# Designing an antibody Fv against pyrimidine/purine nucleoside phosphorylase

The target is pyrimidine/purine nucleoside phosphorylase from Aliivibrio salmonicida.

Target sequence (residues named without a prefix): MLTVNSYFDESVKSIGFEQNKNAISVGVMLPGSYTFGTNAAEKMTVVTGSLTIKRSSDADWVTFSSGEFFSVEGSSSFDVNVEIETAYLCEYL

Starting Fv (H: marks heavy-chain and L: light-chain residues, numbered sequentially along each chain): VH: EVQLVQSGAEVKKPGSSVKVSCKASGYTFTDYRIHWVRQAPGQGLEWIGEIRTKSGKTNYNQKFKDRATLTVDKSTSTAYMELSSLRSEDTAVYYCARRQESPAGPIGFAIWGQGTLVTVSS VL: DIQMTQSPSSVSASVGDRVTITCKASQGNELQLAWYQQKPGKSPKLLIYAAGRLFSGVPSRFSDSGSGTDFTLTISSLQPEDFATYFCQQYDDSSYTFGGGTKVEIK

Structure prediction before any mutation:
Amino acid sequence: MLTVNSYFDESVKSIGFEQNKNAISVGVMLPGSYTFGTNAAEKMTVVTGSLTIKRSSDADWVTFSSGEFFSVEGSSSFDVNVEIETAYLCEYL
Amino acid sequence: EVQLVQSGAEVKKPGSSVKVSCKASGYTFTDYRIHWVRQAPGQGLEWIGEIRTKSGKTNYNQKFKDRATLTVDKSTSTAYMELSSLRSEDTAVYYCARRQESPAGPIGFAIWGQGTLVTVSS
Amino acid sequence: DIQMTQSPSSVSASVGDRVTITCKASQGNELQLAWYQQKPGKSPKLLIYAAGRLFSGVPSRFSDSGSGTDFTLTISSLQPEDFATYFCQQYDDSSYTFGGGTKVEIK
């Protein structure tokens, strides 16, 4: 089953699906600033563009570019600054 | 800590209006929609509508669109639900709620206000 | 409008019993489904989201199964604190409809 998700007044959209019972999403963020929360831990991979993020445990902002990835702990939140249209892959850990 | 704190209980006469407030804290108010849900005594949950807090755009359950008005005050991070032409069947607990957003997909209504009892009686 | 039909309306069970609650949506394929627990006088509490994912802090005895338009909440071994009313909900971008609720009573 495919799901279509929209966040932050249409500034972020994704398509969710299951692969071997793991939920995965592929999405795009427009330029802007966003705050996401987590319940389960997640792995984020930048497909094209870049994400500058700050997790609750991070001392400073960190930038991830195409092909790079990062993890966010469960039951947490993180801030994202997006300077250009950025595509991502998100997987539950 | 993310919180939604609602105004206190109201007692109203039929034909009047009520305006319930929902003050948000612990997050950027304009990033998330605010939803309103009510529950009549002994009954289930009924979605009233939602408001996009940045633009003020609304989406209502058809049942309520002629009587409900959702608004926000960005300077105080507060959402409001006004229900007009009150009747006894509008007696209910009114909740505000926020959908939690994850890059993997929305998580559902993880954050709820404490509820506001509105009693409509003569 | 998407309609959610939830059954049964109530169930009476003993501690340790397996309890199942069903929810049927009037439309399939793009359903985002959640389950909530509500105790008297309290706000609803999210249990399960995204058609099967357990919310943080929720005991593993709660699970969800289903696909398309048919979904089931299971409590594998009922505990005294599970006395509550349970609601399913569709929470997609344009429609937020709750099921009618199922009251679980402990014998």

All structures and binding effects described here are computed, not measured.

## Mutant 1

Problem: Is predicted binding preserved, improved or reduced following H:S102I and H:P103L?

Solution: Greatly reduced. In the starting design, our reference, CDR-H3 residue H:Ser102 hydrogen-bonds to Glu42, while H:Pro103 nestles among Phe36, Met44, Phe78, Tyr88 and Cys90. The mutant cannot be placed reliably, so crowding by the larger side chains is only a guess.

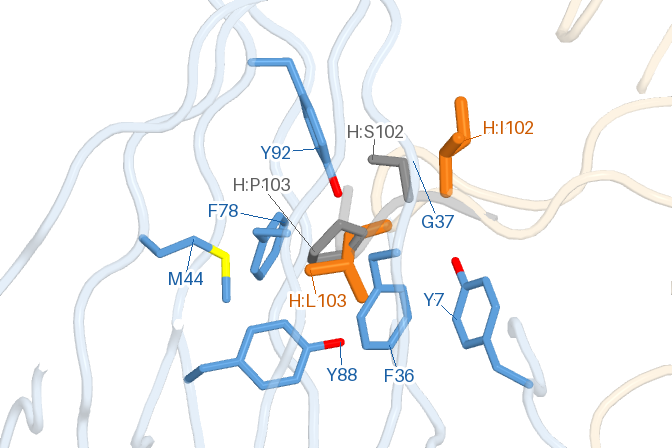
H:P103L and H:S102I near Tyr7, Phe36 and Tyr88, with old side chains gray, new ones orange and target residues blue. These views use one predicted model apiece and draw its polar contacts as dashes; the description keeps to bonds found in a majority of the models.

## Mutant 2

Problem: Is the Fv predicted to bind worse than the reference after H:A104I and L:S56T?

Solution: No, about the same. H:Ala104 touches Tyr92, whereas isoleucine also reaches Ala23, Ile24, Glu42, Cys90 and Glu91. L:Thr56 adds hydrogen bonding to Asn39. Bonds lost elsewhere, to Tyr7 and Asn5, may offset these gains, and neither substitution is kept.

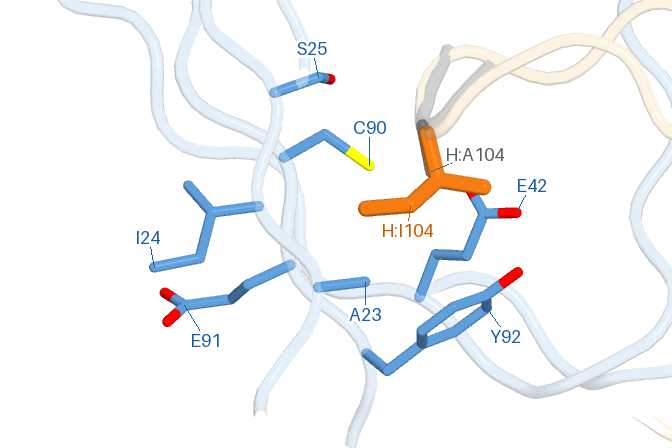
H:A104I beside Ala23, Ile24, Cys90 and Tyr92.

## Mutant 3

Problem: Do H:K54Y and H:I107N improve modelled complementarity at the interface?

Solution: No, predicted binding worsens. H:Tyr54 rests against Asp9, which lysine only grazes. In CDR-H3, H:Asn107 trades isoleucine's packing on Thr38 for a hydrogen bond to Tyr92. A polar group must shed water to bond, so this may be a poor exchange. The reference stands.

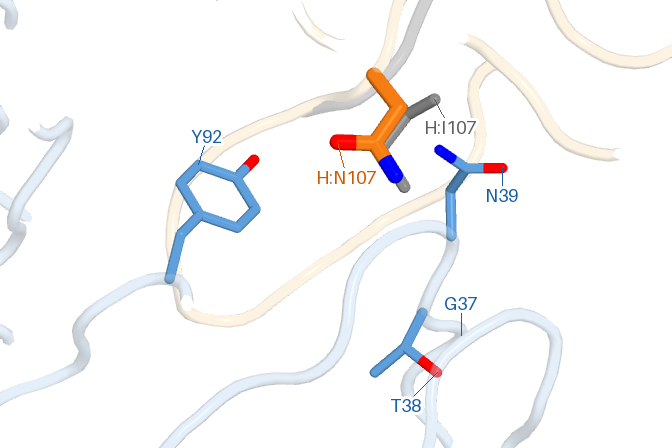
H:I107N with Gly37, Thr38, Asn39 and Tyr92.

## Mutant 4

Problem: Are L:Y49K and L:D93T harmful or helpful to the predicted complex?

Solution: Harmful, and both are dropped. Framework residue L:Tyr49 lies against Asn39 and hydrogen-bonds to it. Lysine bonds to Tyr92 instead, and L:Leu54 and L:Phe55 also let go of Asn39. That loss plausibly outweighs any relief from removing the charge of L:Asp93 near Glu10.

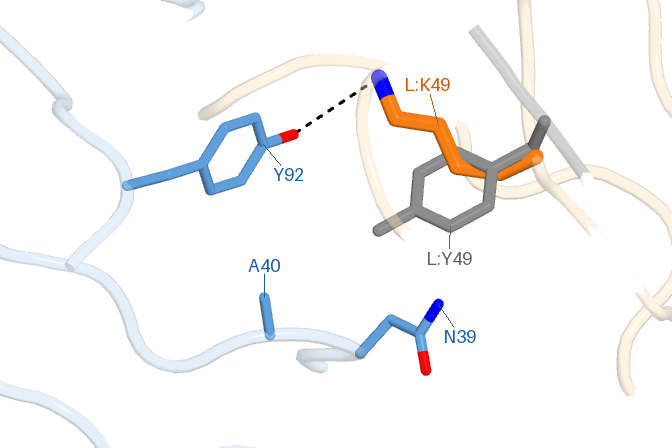
L:Y49K with Asn39, Ala40 and Tyr92.

## Mutant 5

Problem: Do H:Y32S and H:P103L weaken or strengthen the predicted association?

Solution: They weaken it greatly, so the reference stays. H:Ser32 loses tyrosine's contacts with Phe8 and the Thr35 backbone. H:Leu103 occupies proline's hydrophobic pocket, but the bonds from H:Arg99 to Ser6 and from H:Ser102 to Glu42 disappear, suggesting a displaced CDR-H3.

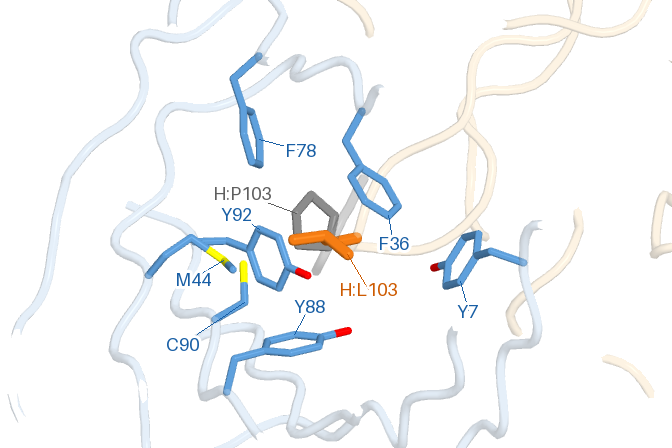
H:P103L among Phe36, Met44, Phe78 and Tyr88.

## Mutant 6

Problem: Is predicted binding preserved, improved or reduced following H:D31M and L:R53Y?

Solution: Slightly improved, and this mutant becomes the reference. In CDR-H1, H:Met31 keeps aspartate's contact with Phe8 and adds Tyr34. In CDR-L2, L:Tyr53 retains Tyr92, packs against Ala23, and hydrogen-bonds to Asn22 and the Ala23 backbone. Both partly aromatic patches may prefer uncharged partners, although H:Tyr32 loses its bond to Thr35.

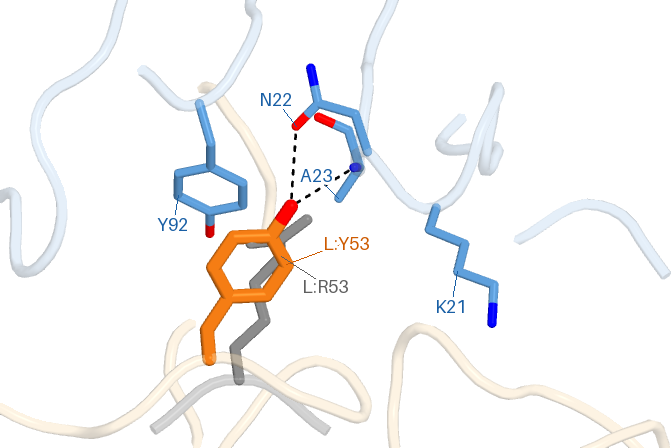
L:R53Y with Lys21, Asn22, Ala23 and Tyr92.

## Mutant 7

Problem: Is the Fv predicted to bind worse than the reference after H:Q100S and L:D93L?

Solution: Yes, far worse, and neither is kept. H:Gln100 brushes Gly37, Thr38 and Asn39, while serine makes no lasting contact. L:Leu93 replaces a repulsion near Glu10 with packing on Ser6. H:Arg33 and H:Arg99 lose their bonds to the Ser6 backbone, which may explain part of the drop.

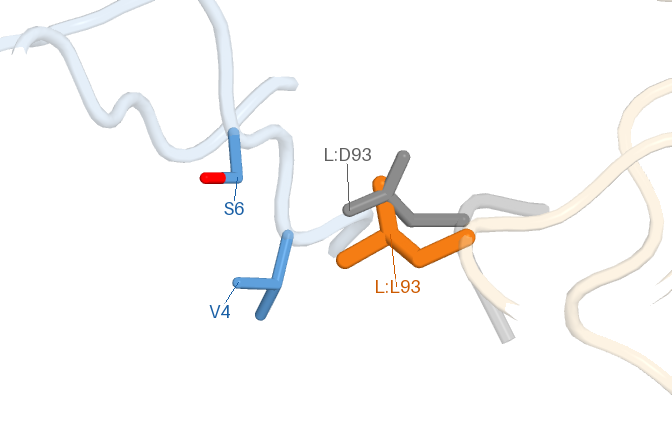
L:D93L beside Val4 and Ser6.

## Mutant 8

Problem: Do H:K54N and H:S102F improve modelled complementarity?

Solution: No, predicted binding worsens sharply, leaving the reference in place. H:Lys54 scarcely reaches Asp9, whereas H:Ser102 bonds to Tyr7 and Glu42. No dependable arrangement emerges for the mutant. Taken with mutant 1, this suggests that bulky nonpolar groups are a poor replacement for H:Ser102.

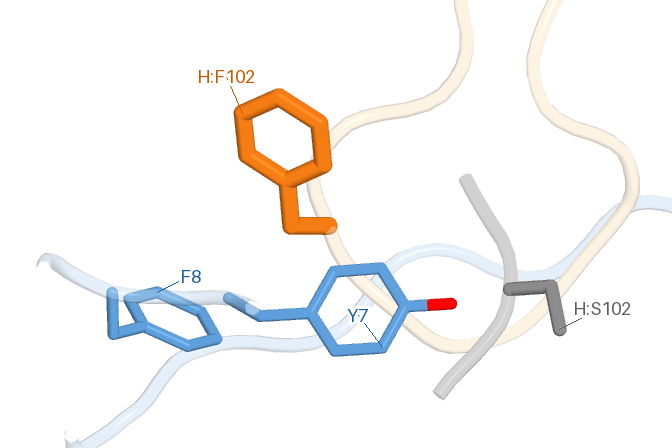
H:S102F near Tyr7 and Phe8, with the old binder overlaid on the new pose.

## Mutant 9

Problem: Are H:R33Y and H:A104L harmful or helpful to the predicted complex?

Solution: Harmful, so the reference is unchanged. H:Tyr33 exchanges arginine's bond to the Ser6 backbone for contacts with Asp9. H:Leu104 covers the same patch as the isoleucine tolerated in mutant 2, while H:Pro106 leaves Tyr7. Suspicion falls on losing the arginine, though the pair cannot settle it.

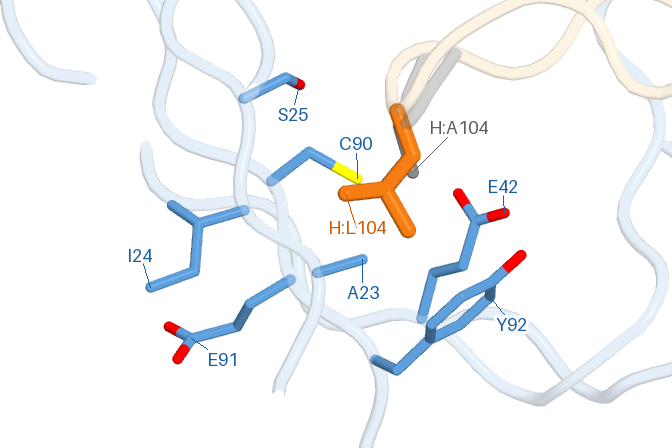
H:A104L beside Ala23, Ile24, Cys90 and Tyr92.

## Mutant 10

Problem: Do H:Y32S and L:F55L weaken or strengthen the predicted association?

Solution: They do neither, and are not carried forward. H:Tyr32 only skims Thr35 and Phe36 in this reference, so serine has little to lose. L:Leu55 sits against Asn39 as phenylalanine does. This hints that H:P103L drives the loss in mutant 5, although the backgrounds differ.

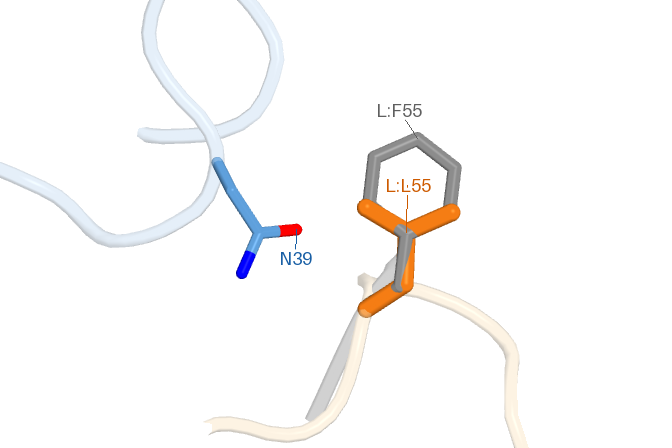
L:F55L next to Asn39.

## Mutant 11

Problem: Is predicted binding preserved, improved or reduced following H:M31D and L:F55Y?

Solution: Slightly reduced, and the reference holds. H:Asp31 bonds to Thr35 but gives up methionine's packing on Phe8 and Tyr34, while L:Tyr55 maintains the Asn39 contact. Uncovering those aromatic rings seems the likelier cost.

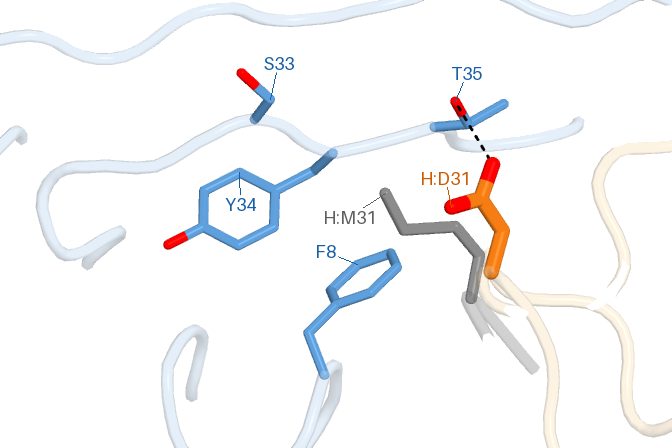
H:M31D with Phe8, Ser33, Tyr34 and Thr35.

## Mutant 12

Problem: Is the Fv predicted to bind worse than the reference after L:Q32N?

Solution: No, slightly better, and it becomes the reference. The shorter CDR-L1 amide keeps its hydrogen bond to Asn5 but leaves Thr3. Elsewhere, H:Arg52 gains a salt bridge with Glu10, and the repulsion between L:Glu30 and Glu18 eases. This lone substitution earns the credit, perhaps by letting the Fv settle differently.

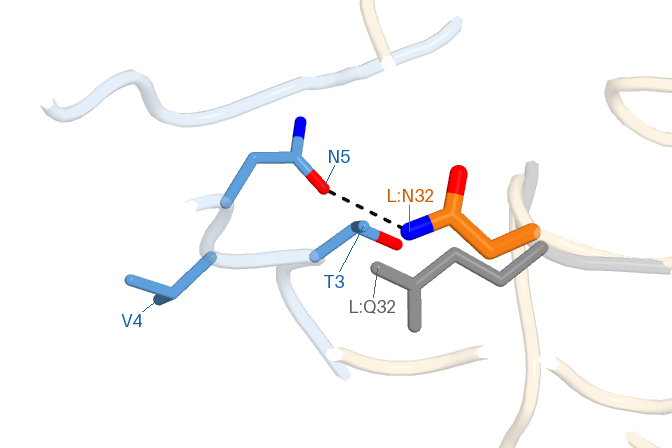
L:Q32N with Thr3, Val4 and Asn5.

## Mutant 13

Problem: Do H:R52H and H:P103W improve modelled complementarity?

Solution: No, predicted binding worsens, and both are dropped. In CDR-H2, H:His52 bonds to Asp9 but forfeits the Glu10 salt bridge. H:Trp103 extends to Met29, Phe70 and Val80, yet loses the backbone bond to Tyr88. Extra packing apparently fails to repay the lost charge pairing, proline's rigidity, or both.

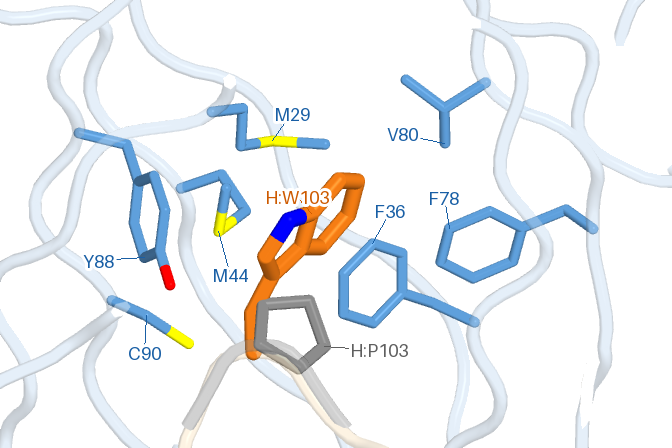
H:P103W among Met29, Phe36, Met44, Val80 and Tyr88.

## Mutant 14

Problem: Are H:A104V and L:N32G harmful or helpful to the predicted complex?

Solution: Roughly neutral, so the reference remains. H:Val104 spreads beyond Cys90 and Tyr92 toward Ala23 and Ile24, and its backbone bonds to Ser25. However, L:Gly32 loses the Asn5 bond and H:Pro103 parts from Tyr88. Gains and losses may cancel.

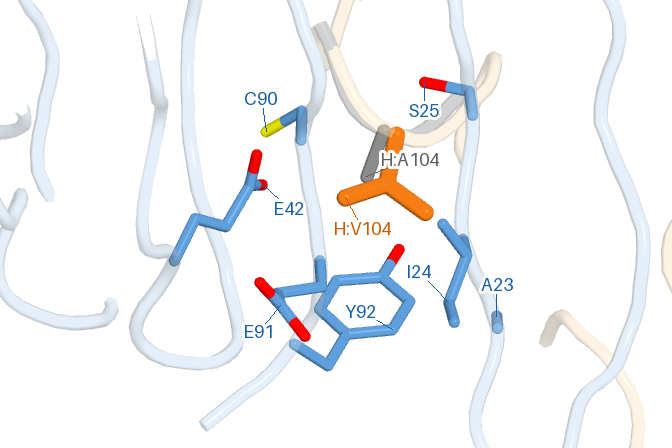
H:A104V beside Ala23, Ile24, Ser25 and Tyr92.

## Mutant 15

Problem: Do H:S102T and H:A104L weaken or strengthen the predicted association?

Solution: They strengthen it slightly, and both join the reference. H:Thr102 retains a hydroxyl and serine's bonds to Glu42 and Tyr7, while adding contact with Gly37. H:Leu104 extends alanine's reach to Ala23, Ile24, Ser25 and Glu91, with a backbone bond to Ser25. Added packing with the loop's polar anchors intact probably helps, though neither substitution can claim the gain alone.

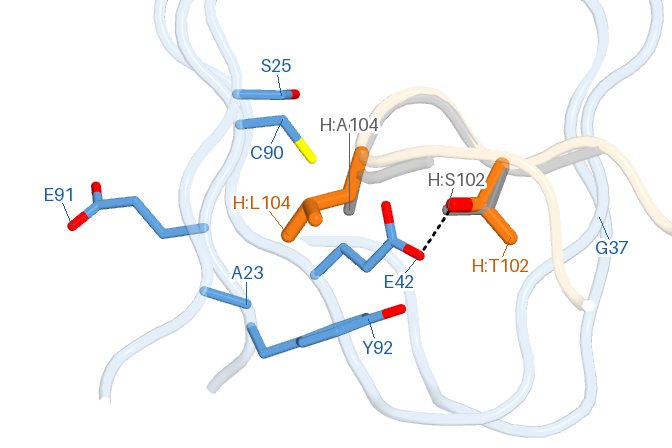
H:A104L and H:S102T with Ala23, Ser25, Gly37, Glu42 and Tyr92.

## Mutant 16

Problem: Is predicted binding preserved, improved or reduced following L:N29S and L:L33F?

Solution: Slightly improved, giving a new reference. In CDR-L1, L:Asn29 touches Met1 and bonds to Thr3, whereas serine simply rests on Thr3. Neither L:Leu33 nor its replacement steadily contacts the target. L:Asn32 regains the Asn5 bond lost in mutant 15, but the substituted residues' own contacts do not explain the result.

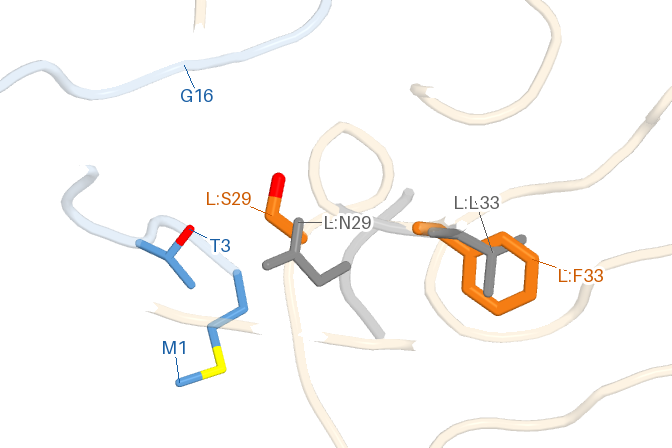
L:N29S and L:L33F with Met1, Thr3 and Gly16.

## Mutant 17

Problem: Is the Fv predicted to bind worse than the reference after L:E30M and L:F55K?

Solution: No, about the same, and neither is kept. L:Met30 removes glutamate's repulsion with Glu18 and bonds to it through the backbone, while L:Lys55 still leans on Asn39. Losing the bonds from H:Thr102 to Tyr7 and from L:Asn32 to Asn5 may cancel any benefit.

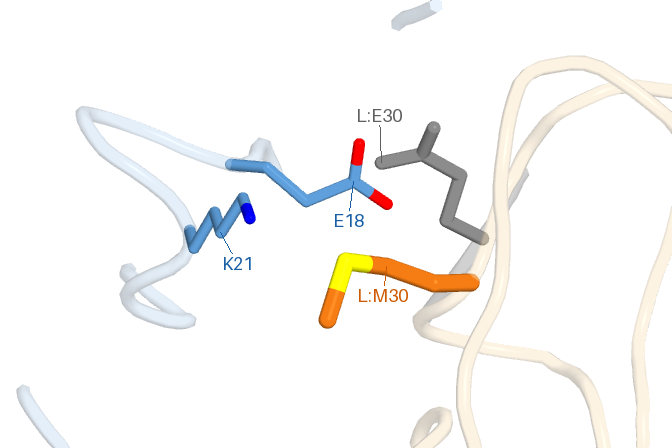
L:E30M near Glu18 and Lys21.

## What this target wants

The best design is mutant 16: VH: EVQLVQSGAEVKKPGSSVKVSCKASGYTFTMYRIHWVRQAPGQGLEWIGEIRTKSGKTNYNQKFKDRATLTVDKSTSTAYMELSSLRSEDTAVYYCARRQETPLGPIGFAIWGQGTLVTVSS VL: DIQMTQSPSSVSASVGDRVTITCKASQGSELNFAWYQQKPGKSPKLLIYAAGYLFSGVPSRFSDSGSGTDFTLTISSLQPEDFATYFCQQYDDSSYTFGGGTKVEIK

It carries H:D31M, H:S102T, H:A104L, L:N29S, L:Q32N, L:L33F and L:R53Y. Slight steps add up to far better predicted binding than at the start, with a confidently modelled interface.

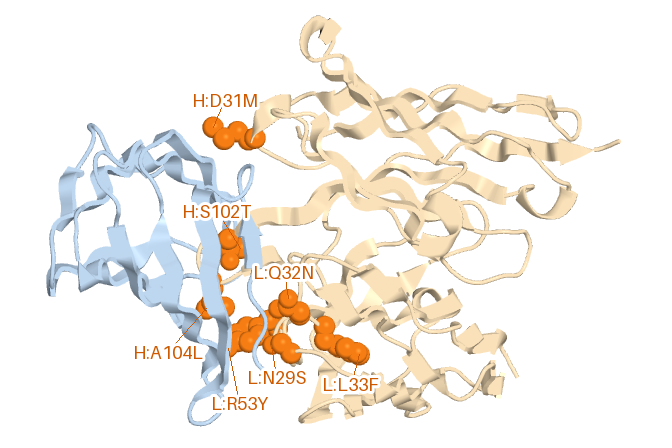
The final complex, with the target pale blue, the binder pale orange and side chains that differ from the start as orange spheres.

CDR-H3 carries the core of the interface. The predictions favor a small hydroxyl side chain such as H:Thr102 facing Glu42, and H:Pro103 in the pocket formed by Phe36, Met44, Phe78, Tyr88 and Cys90. The neighboring patch between Ala23 and Tyr92 accepts several aliphatic side chains, with H:Leu104 in the best design.

Around this core, they favor uncharged packing by H:Met31 on Phe8 and Tyr34, an aromatic L:Tyr53 on Ala23 and Tyr92, and the short amide of L:Asn32 at Asn5. They also favor keeping H:Arg33 and H:Arg99 at the Ser6 backbone, H:Arg52 by the acidic Asp9 and Glu10, and L:Tyr49 at Asn39. L:Phe55 appears more open to replacement.

Most of these preferences are inferred from paired substitutions. With that caution, the predictions argue against bulky nonpolar groups in place of H:Thr102, larger residues in place of H:Pro103, and gaining packing or removing a repulsion at the expense of established polar anchors.